Engineer: The target is ApaG, a bacterial protein annotated as a Co2+/Mg2+ efflux protein. The site is a stretch of strands with an adjoining loop, and the binder is a nanobody.

Target sequence: MVRIQVFPEYIPEQSSPEVSRFSFTYRVIITNLGMAKVKLLSRHWLIINAEGDQERVDGPGVVGYTPELEAGESFEYSSHCPINTNWGTMEGSYTMMREDGSKFEANIERFYLVSDEVLA

Starting nanobody: QVQLVESGGGLVRTGGSLRLSCAASGSISSIYRMKWYRQAPGLQREWIATIYSSGYTNYASSVEGRFTGSRENEETVYLYLNNLEPEDTAVYYCEVYDFESGLSYWGQGTQVTVSS

This is the structural model for those sequences.
């Protein structure tokens, strides 16, 4: 029904590995593959660092907006995720609402946040 | 108070091209995205394109490959209509969402007529 694509990127100029600060951006494209309009109500993230420490982020909308998507329409945004290890993961869901007021969860499959230190 | 003015409509032959524009004015604090819709007589309004402030655009399948949206500046977007067909005849509307007010605003529309 809804397709979610995520494109993470390490930001070395906003990172300080010597004090365990690793900054990432992630660009999200959300596409309504259904035949009816849907609305994004809230975001639900689980962030896990390389040591297994977990952080949950739950909040209304994304970037201050609760986008309403027509059939076939996409919504794009970018955001930030700092972590204290040189790699980690993110996963979660968006709570979506149909025209009749019913809700469903659009799953965000796990993706990796990997710094230049790890890739080198 | 936000006002939207669509322009650039007109009469063209099949296969012709037009450029539509939508200009927002008034007390706009922030424009996150602008959308284009069209409505042919007796039909429901159809979403056709969305242009985000980031420059990301996306289109309904009925017009993809023929129509191109672009953003001139924070208050103005264009819609390039190419390879027009009689089925594209409609009033074209733009819609803007003002992030800070939480309100959507619509223009009065501009007529596009495609002759055989």
């Amino acid at each position: 029904m809804v397709r979610i694509q995520v494109f993470p990127e390490y930001i070395p100029e906003q990172s300080s590995p010597e004090v365990s600060r690793f900054s990432f951006t992630y660009r999200v494209i959300i596409t309504n593959l259904g035949m009816a309009k849907v609305k994004l109500l809230s975001r639900h993230w689980l962030i896990i660092n390389a040591e297994g420490d977990q952080e949950r982020v739950d909040g209304p909308g994304v970037v201050g907006y609760t986008p309403e998507l027509e059939a076939g329409e996409s919504f794009e945004y970018s955001s930030h995720c700092p972590i204290n290890t040189n790699w980690g993961t993110m996963e979660g869901s968006y709570t979506m609402m149909r025209e009749d007021g019913s809700k469903f969860e659009a799953n965000i499959e796990r993706f990796y946040l990997v710094s230049d230190e790890v890739l080198a | 108070q936000v006002q939207l003015v669509e322009s650039g409509g007109g009469l063209v032959r099949t296969g012709g091209s037009l450029r539509l524009s939508c200009a927002a004015s008034g007390s706009i604090s922030s424009i996150y995205r602008m959308k284009w819709y069209r409505q042919a007589p007796g039909l429901q309004r159809e979403w056709i394109a969305t242009i985000y402030s980031s420059g990301y655009t996306n289109y309904a399948s009925s017009v993809e490959g023929r129509f191109t949206g672009s953003r001139e500046n924070e208050e103005t977007v264009y819609l390039y209509l190419n390879n027009l067909e009689p089925e594209d005849t409609a009033v074209y509307y733009c819609e803007v969402y003002d992030f800070e007010s939480g309100l959507s605003y619509w223009g009065q529309g501009t007529q596009v007529t495609v002759s055989s």

How do they meet?

Analyst: Every structure and binding effect here is computed, not measured. Numbering runs sequentially along each chain, without an antibody scheme. The nanobody's CDR2 lies along the target strand from E73 to E76, while CDR1 and CDR3 reach the loop beginning at G64. Binder T50 hydrogen-bonds to target E73. From the binder's framework, Y37 hydrogen-bonds to target E70, and W47 rests against target E70, G72 and E73.

Engineer: The first round is K35Y, in CDR1. The lysine forms a salt bridge with target E73 and a hydrogen bond to the E68 backbone. What happens?

Analyst: Predicted binding is weaker, and the variant has no reliable pose. A neutral ring probably cannot replace a positive charge in this acidic patch, so K35 stays.

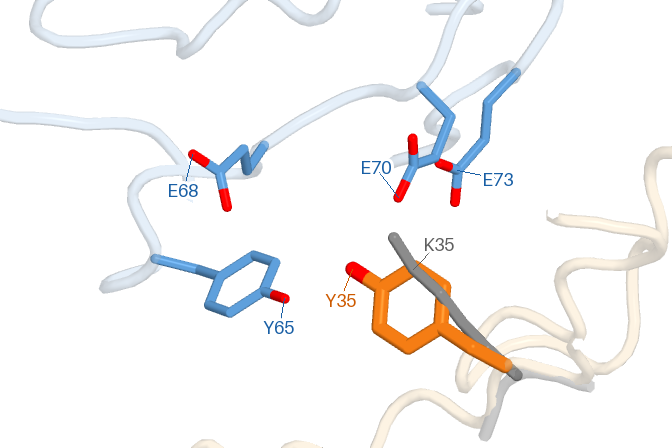
K35Y is overlaid on the earlier pose, with the old side chain gray, the new one orange, and target Y65, E68, E70 and E73 blue. Each close-up shows one of several predicted models, with close polar atoms joined by dashes; the discussion ignores those that don't recur across predictions.

Engineer: What about N58F, in CDR2? The asparagine touches target E73 and S74 and hydrogen-bonds to the S74 backbone.

Analyst: It is far less likely to bind, by the model, and its placement is uncertain. Phenylalanine cannot make that backbone bond, which may be the reason.

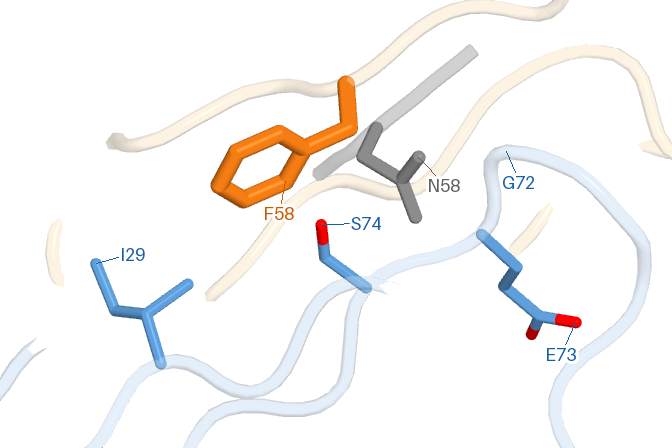
N58F is shown with target I29, G72, E73 and S74.

Engineer: In CDR3, F99 lies against target G64. How does F99L fare?

Analyst: It is predicted to be tolerated, with little change. Leucine contacts target Y65 instead, and binder Y32 gains a hydrogen bond to the backbone of target E76. These shifts bring no clear benefit, so F99 is kept.

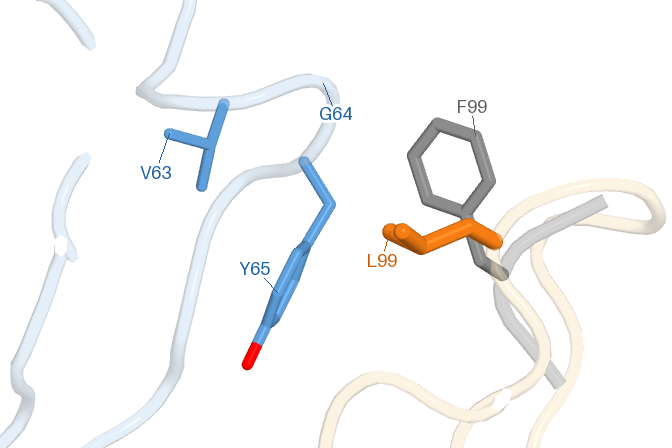
F99L is shown with target V63, G64 and Y65.

Engineer: S54, in CDR2, hydrogen-bonds to target E76. What does S54D do?

Analyst: It is expected to reduce affinity sharply. No dependable pose emerges, but aspartate is larger than serine and would also put a negative charge beside a glutamate.

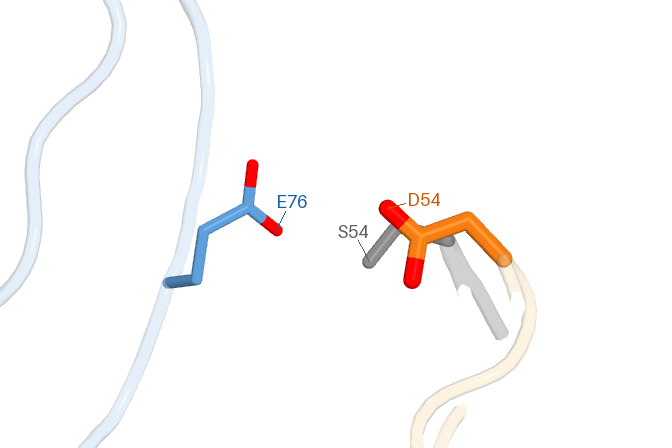
S54D is overlaid on the earlier pose beside target E76.

Engineer: Y32, in CDR1, nestles against target Y65 and F75. And Y32M?

Analyst: That is predicted to destabilize the complex greatly, leaving its geometry unclear. A flexible chain may be a poor substitute for a flat ring against two aromatic residues.

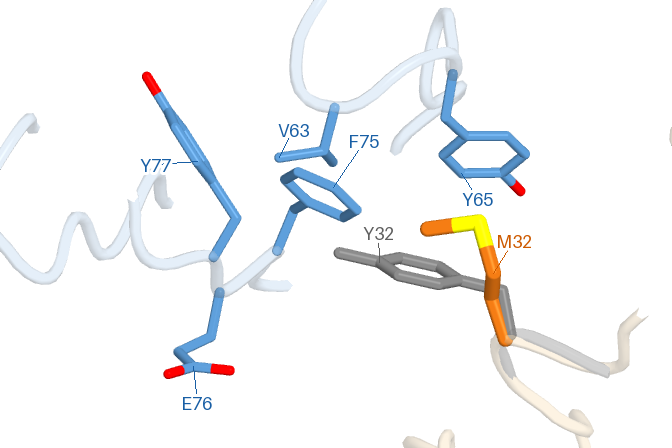
Y32M is overlaid on the earlier pose near target Y65, F75 and Y77.

Engineer: Suppose the same tyrosine becomes glutamine, Y32Q.

Analyst: Predicted binding is weaker than for the starting design, again without a trustworthy pose. Glutamine can hydrogen-bond, but presumably misses the ring's packing.

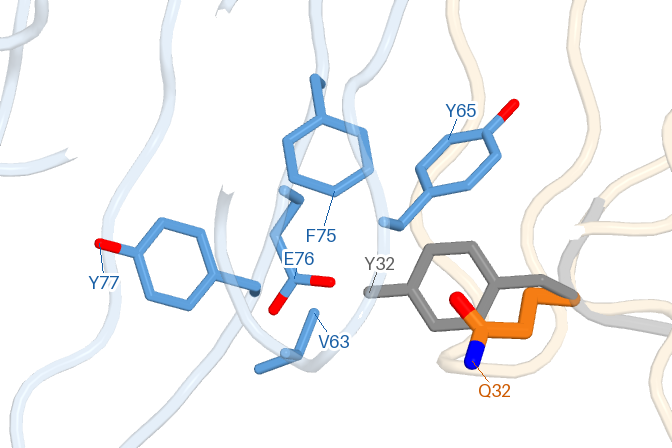
Y32Q is overlaid on the earlier pose near target Y65, F75 and E76.

Engineer: And Y32L, facing those same two target rings?

Analyst: By the model, it is much less likely to bind, and its contacts are unresolved. Together these substitutions suggest that the position needs tyrosine's shape, and that hydrophobicity alone is not enough. Y32 stays.

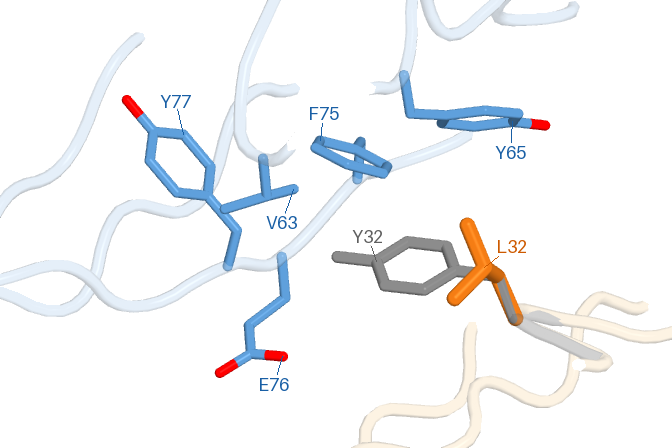
Y32L is overlaid on the earlier pose near target V63, Y65 and F75.

Engineer: Y56, in CDR2, covers target I29, S74 and E76. What comes of Y56R?

Analyst: It is predicted to be very damaging, with no settled pose. Arginine could in principle pair with target E76, but that apparently does not make up for losing a broad ring across the strands.

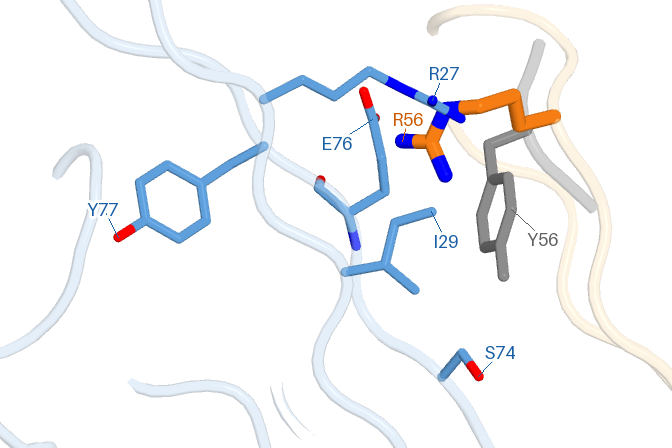
Y56R is overlaid on the earlier pose near target R27, I29, S74 and E76.

Engineer: N58H replaces the asparagine bonded to the backbone of target S74. How does that go?

Analyst: Predicted binding is far weaker, and the arrangement is uncertain. Histidine can form hydrogen bonds, but its ring probably lacks the amide's fit.

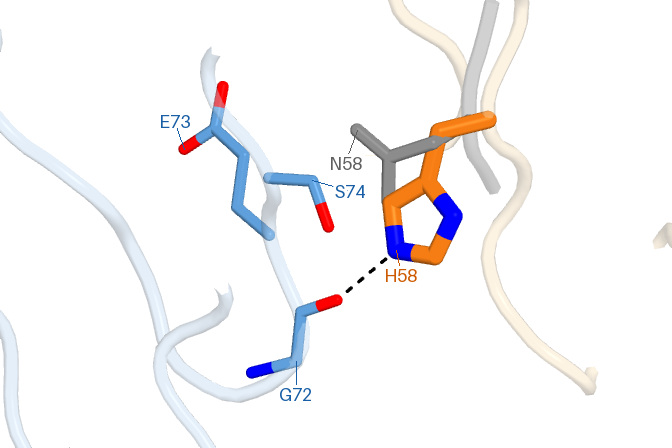
N58H is shown with target G72, E73 and S74.

Engineer: What about S54N, at the serine that bonds to target E76?

Analyst: A large drop in affinity is expected, with no reliable pose. Asparagine is neutral, so charge alone cannot explain both substitutions here. The position may need a small residue.

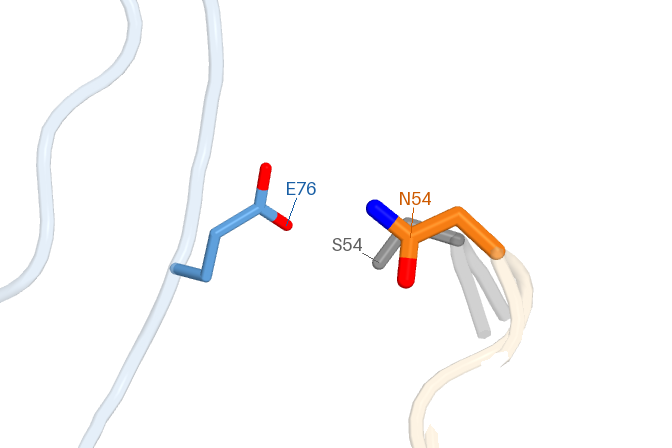
S54N is overlaid on the earlier pose beside target E76.

Engineer: And N58R, where the asparagine meets target E73 and S74?

Analyst: It is predicted to destabilize the complex severely. The new contacts are uncertain, but a long positive side chain seems unable to replace the short backbone bond, even near a glutamate.

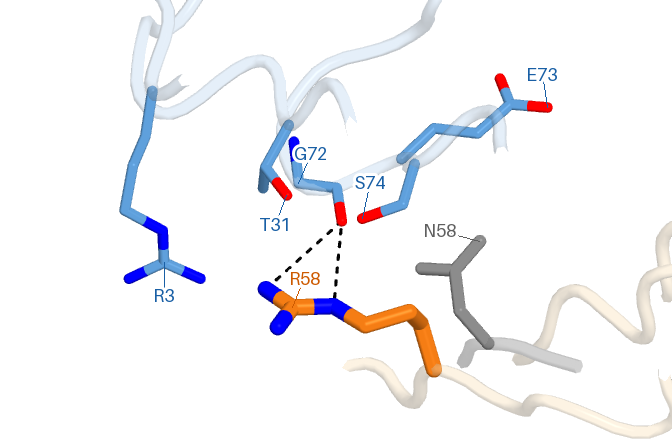
N58R is shown with target R3, T31, G72, E73 and S74.

Engineer: Still on the starting design, CDR2's Y52 touches target S74 and F75 and hydrogen-bonds to the S74 backbone. What does Y52Q do?

Analyst: It is expected to enhance affinity greatly, and becomes the best design so far. Glutamine keeps the contact with target F75 and bonds to the E76 backbone instead, while binder N58 loses its contact with target E73. The slimmer amide may meet the strand's backbone more comfortably than tyrosine does.

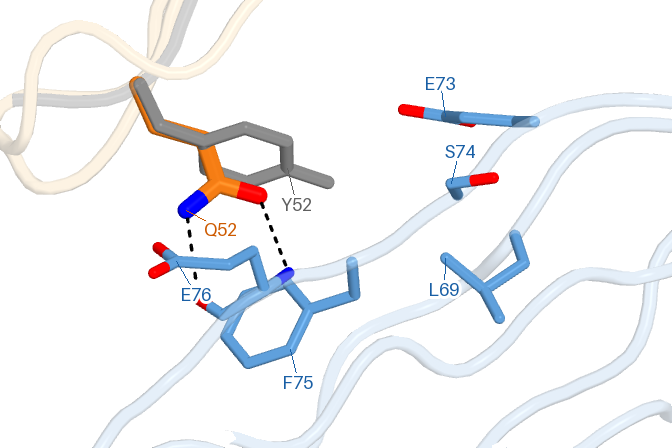
Y52Q is shown with target S74, F75 and E76.

Engineer: With Y52Q carried forward, this round adds Y56Q, replacing the ring over target I29, S74 and E76. What is the result?

Analyst: Predicted binding is much weaker. Glutamine reaches only target E76, and binder S54 loses its bond to that residue. Binder T50 and N58 gain contact with target E73, but that apparently cannot offset the ring's lost coverage. Y56 stays.

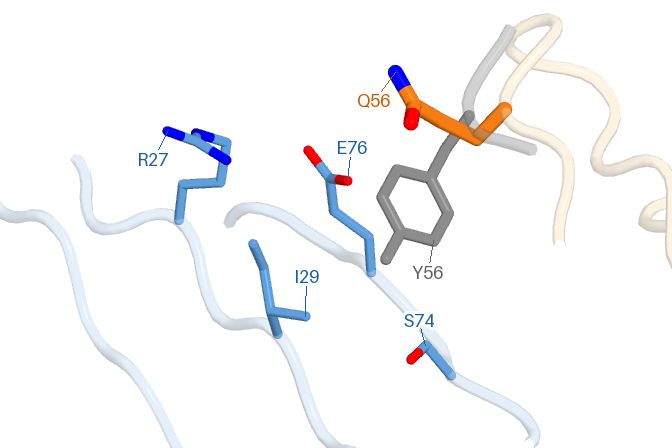
Y56Q is shown with target R27, I29, S74 and E76.

Engineer: How about K35H, at the lysine paired with target E73?

Analyst: The model makes it far less likely to bind and cannot place it firmly. Histidine is shorter and mostly neutral, so, like tyrosine, it probably forfeits the salt bridge.

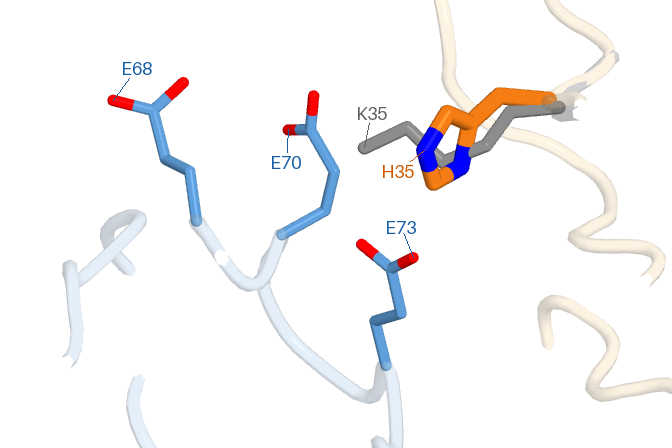
K35H is overlaid on the earlier pose near target E68, E70 and E73.

Engineer: In the best design so far, binder F99 rests on target Y65 and T66. What about F99Y?

Analyst: Predicted binding is essentially unchanged. Tyrosine touches the same pair, and binder T50 and N58 pick up contact with target E73. The hydroxyl seems to add little, and the substitution is not kept.

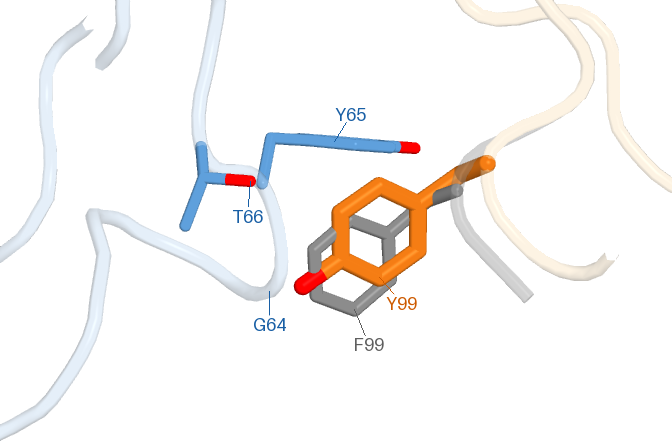
F99Y is shown with target G64, Y65 and T66.

Engineer: In that design, CDR1's R33 makes a salt bridge with target E73 and a hydrogen bond to the E68 backbone. What follows from R33A?

Analyst: It is predicted to be advantageous, and joins Y52Q in the best design so far. Alanine makes no lasting contact, but binder Y32 now reaches target P67 and binder K35 lies against target E73. Binder S54 loses its bond to target E76, and binder Y56 its contact with target I29. These contacts do not clearly explain the gain. Perhaps removing arginine eases crowding between two positive side chains at one glutamate.

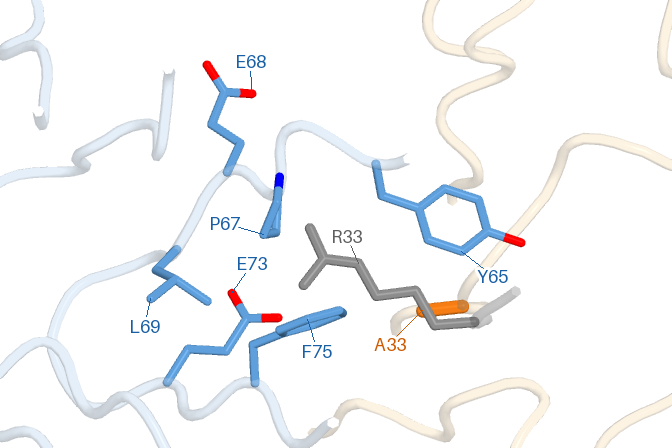
R33A is shown with target Y65, P67, E68 and E73.

Engineer: On that background, what does N58L do? The asparagine still touches target S74 and bonds to its backbone.

Analyst: It is predicted to be highly damaging, with no convincing pose. Leucine is close to asparagine in size but nonpolar, which suggests that the amide's hydrogen bond matters. N58 stays.

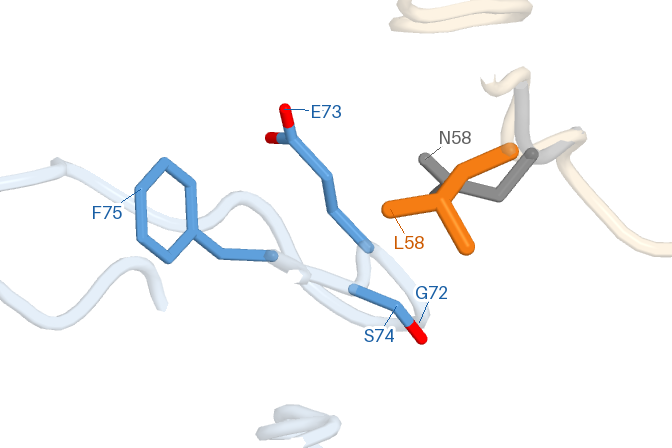
N58L is overlaid on the earlier pose near target G72, E73, S74 and F75.

Engineer: Which design is best overall?

Analyst: R33A/Y52Q, which has a confidently modelled interface and far stronger predicted binding than the start.

Its sequence: QVQLVESGGGLVRTGGSLRLSCAASGSISSIYAMKWYRQAPGLQREWIATIQSSGYTNYASSVEGRFTGSRENEETVYLYLNNLEPEDTAVYYCEVYDFESGLSYWGQGTQVTVSS

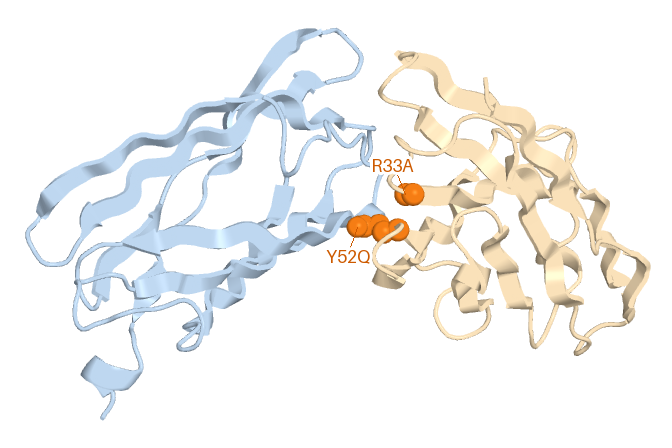
The final complex shows the target in pale blue and the binder in pale orange, with the R33A/Y52Q side chains as orange spheres.

Engineer: So what does this target want from a binder?

Analyst: The predictions favor a lysine at binder position 35 for target E73, and amides at binder positions 52 and 58 for the backbone of target E76 and S74. They favor binder tyrosines at 32, against target Y65, P67 and F75, and at 56, over target S74 and E76. Small residues suit binder positions 33 and 54, while 99 accepts phenylalanine, leucine or tyrosine. Binder Y37, W47 and T50 also contact the target around E70 and E73, though no substitution tests them.

The predictions argue against removing the binder's rings at 32 and 56, enlarging S54, or replacing K35 or N58. Acidic as the site is, they also give no support to arginine at binder positions 33, 56 or 58.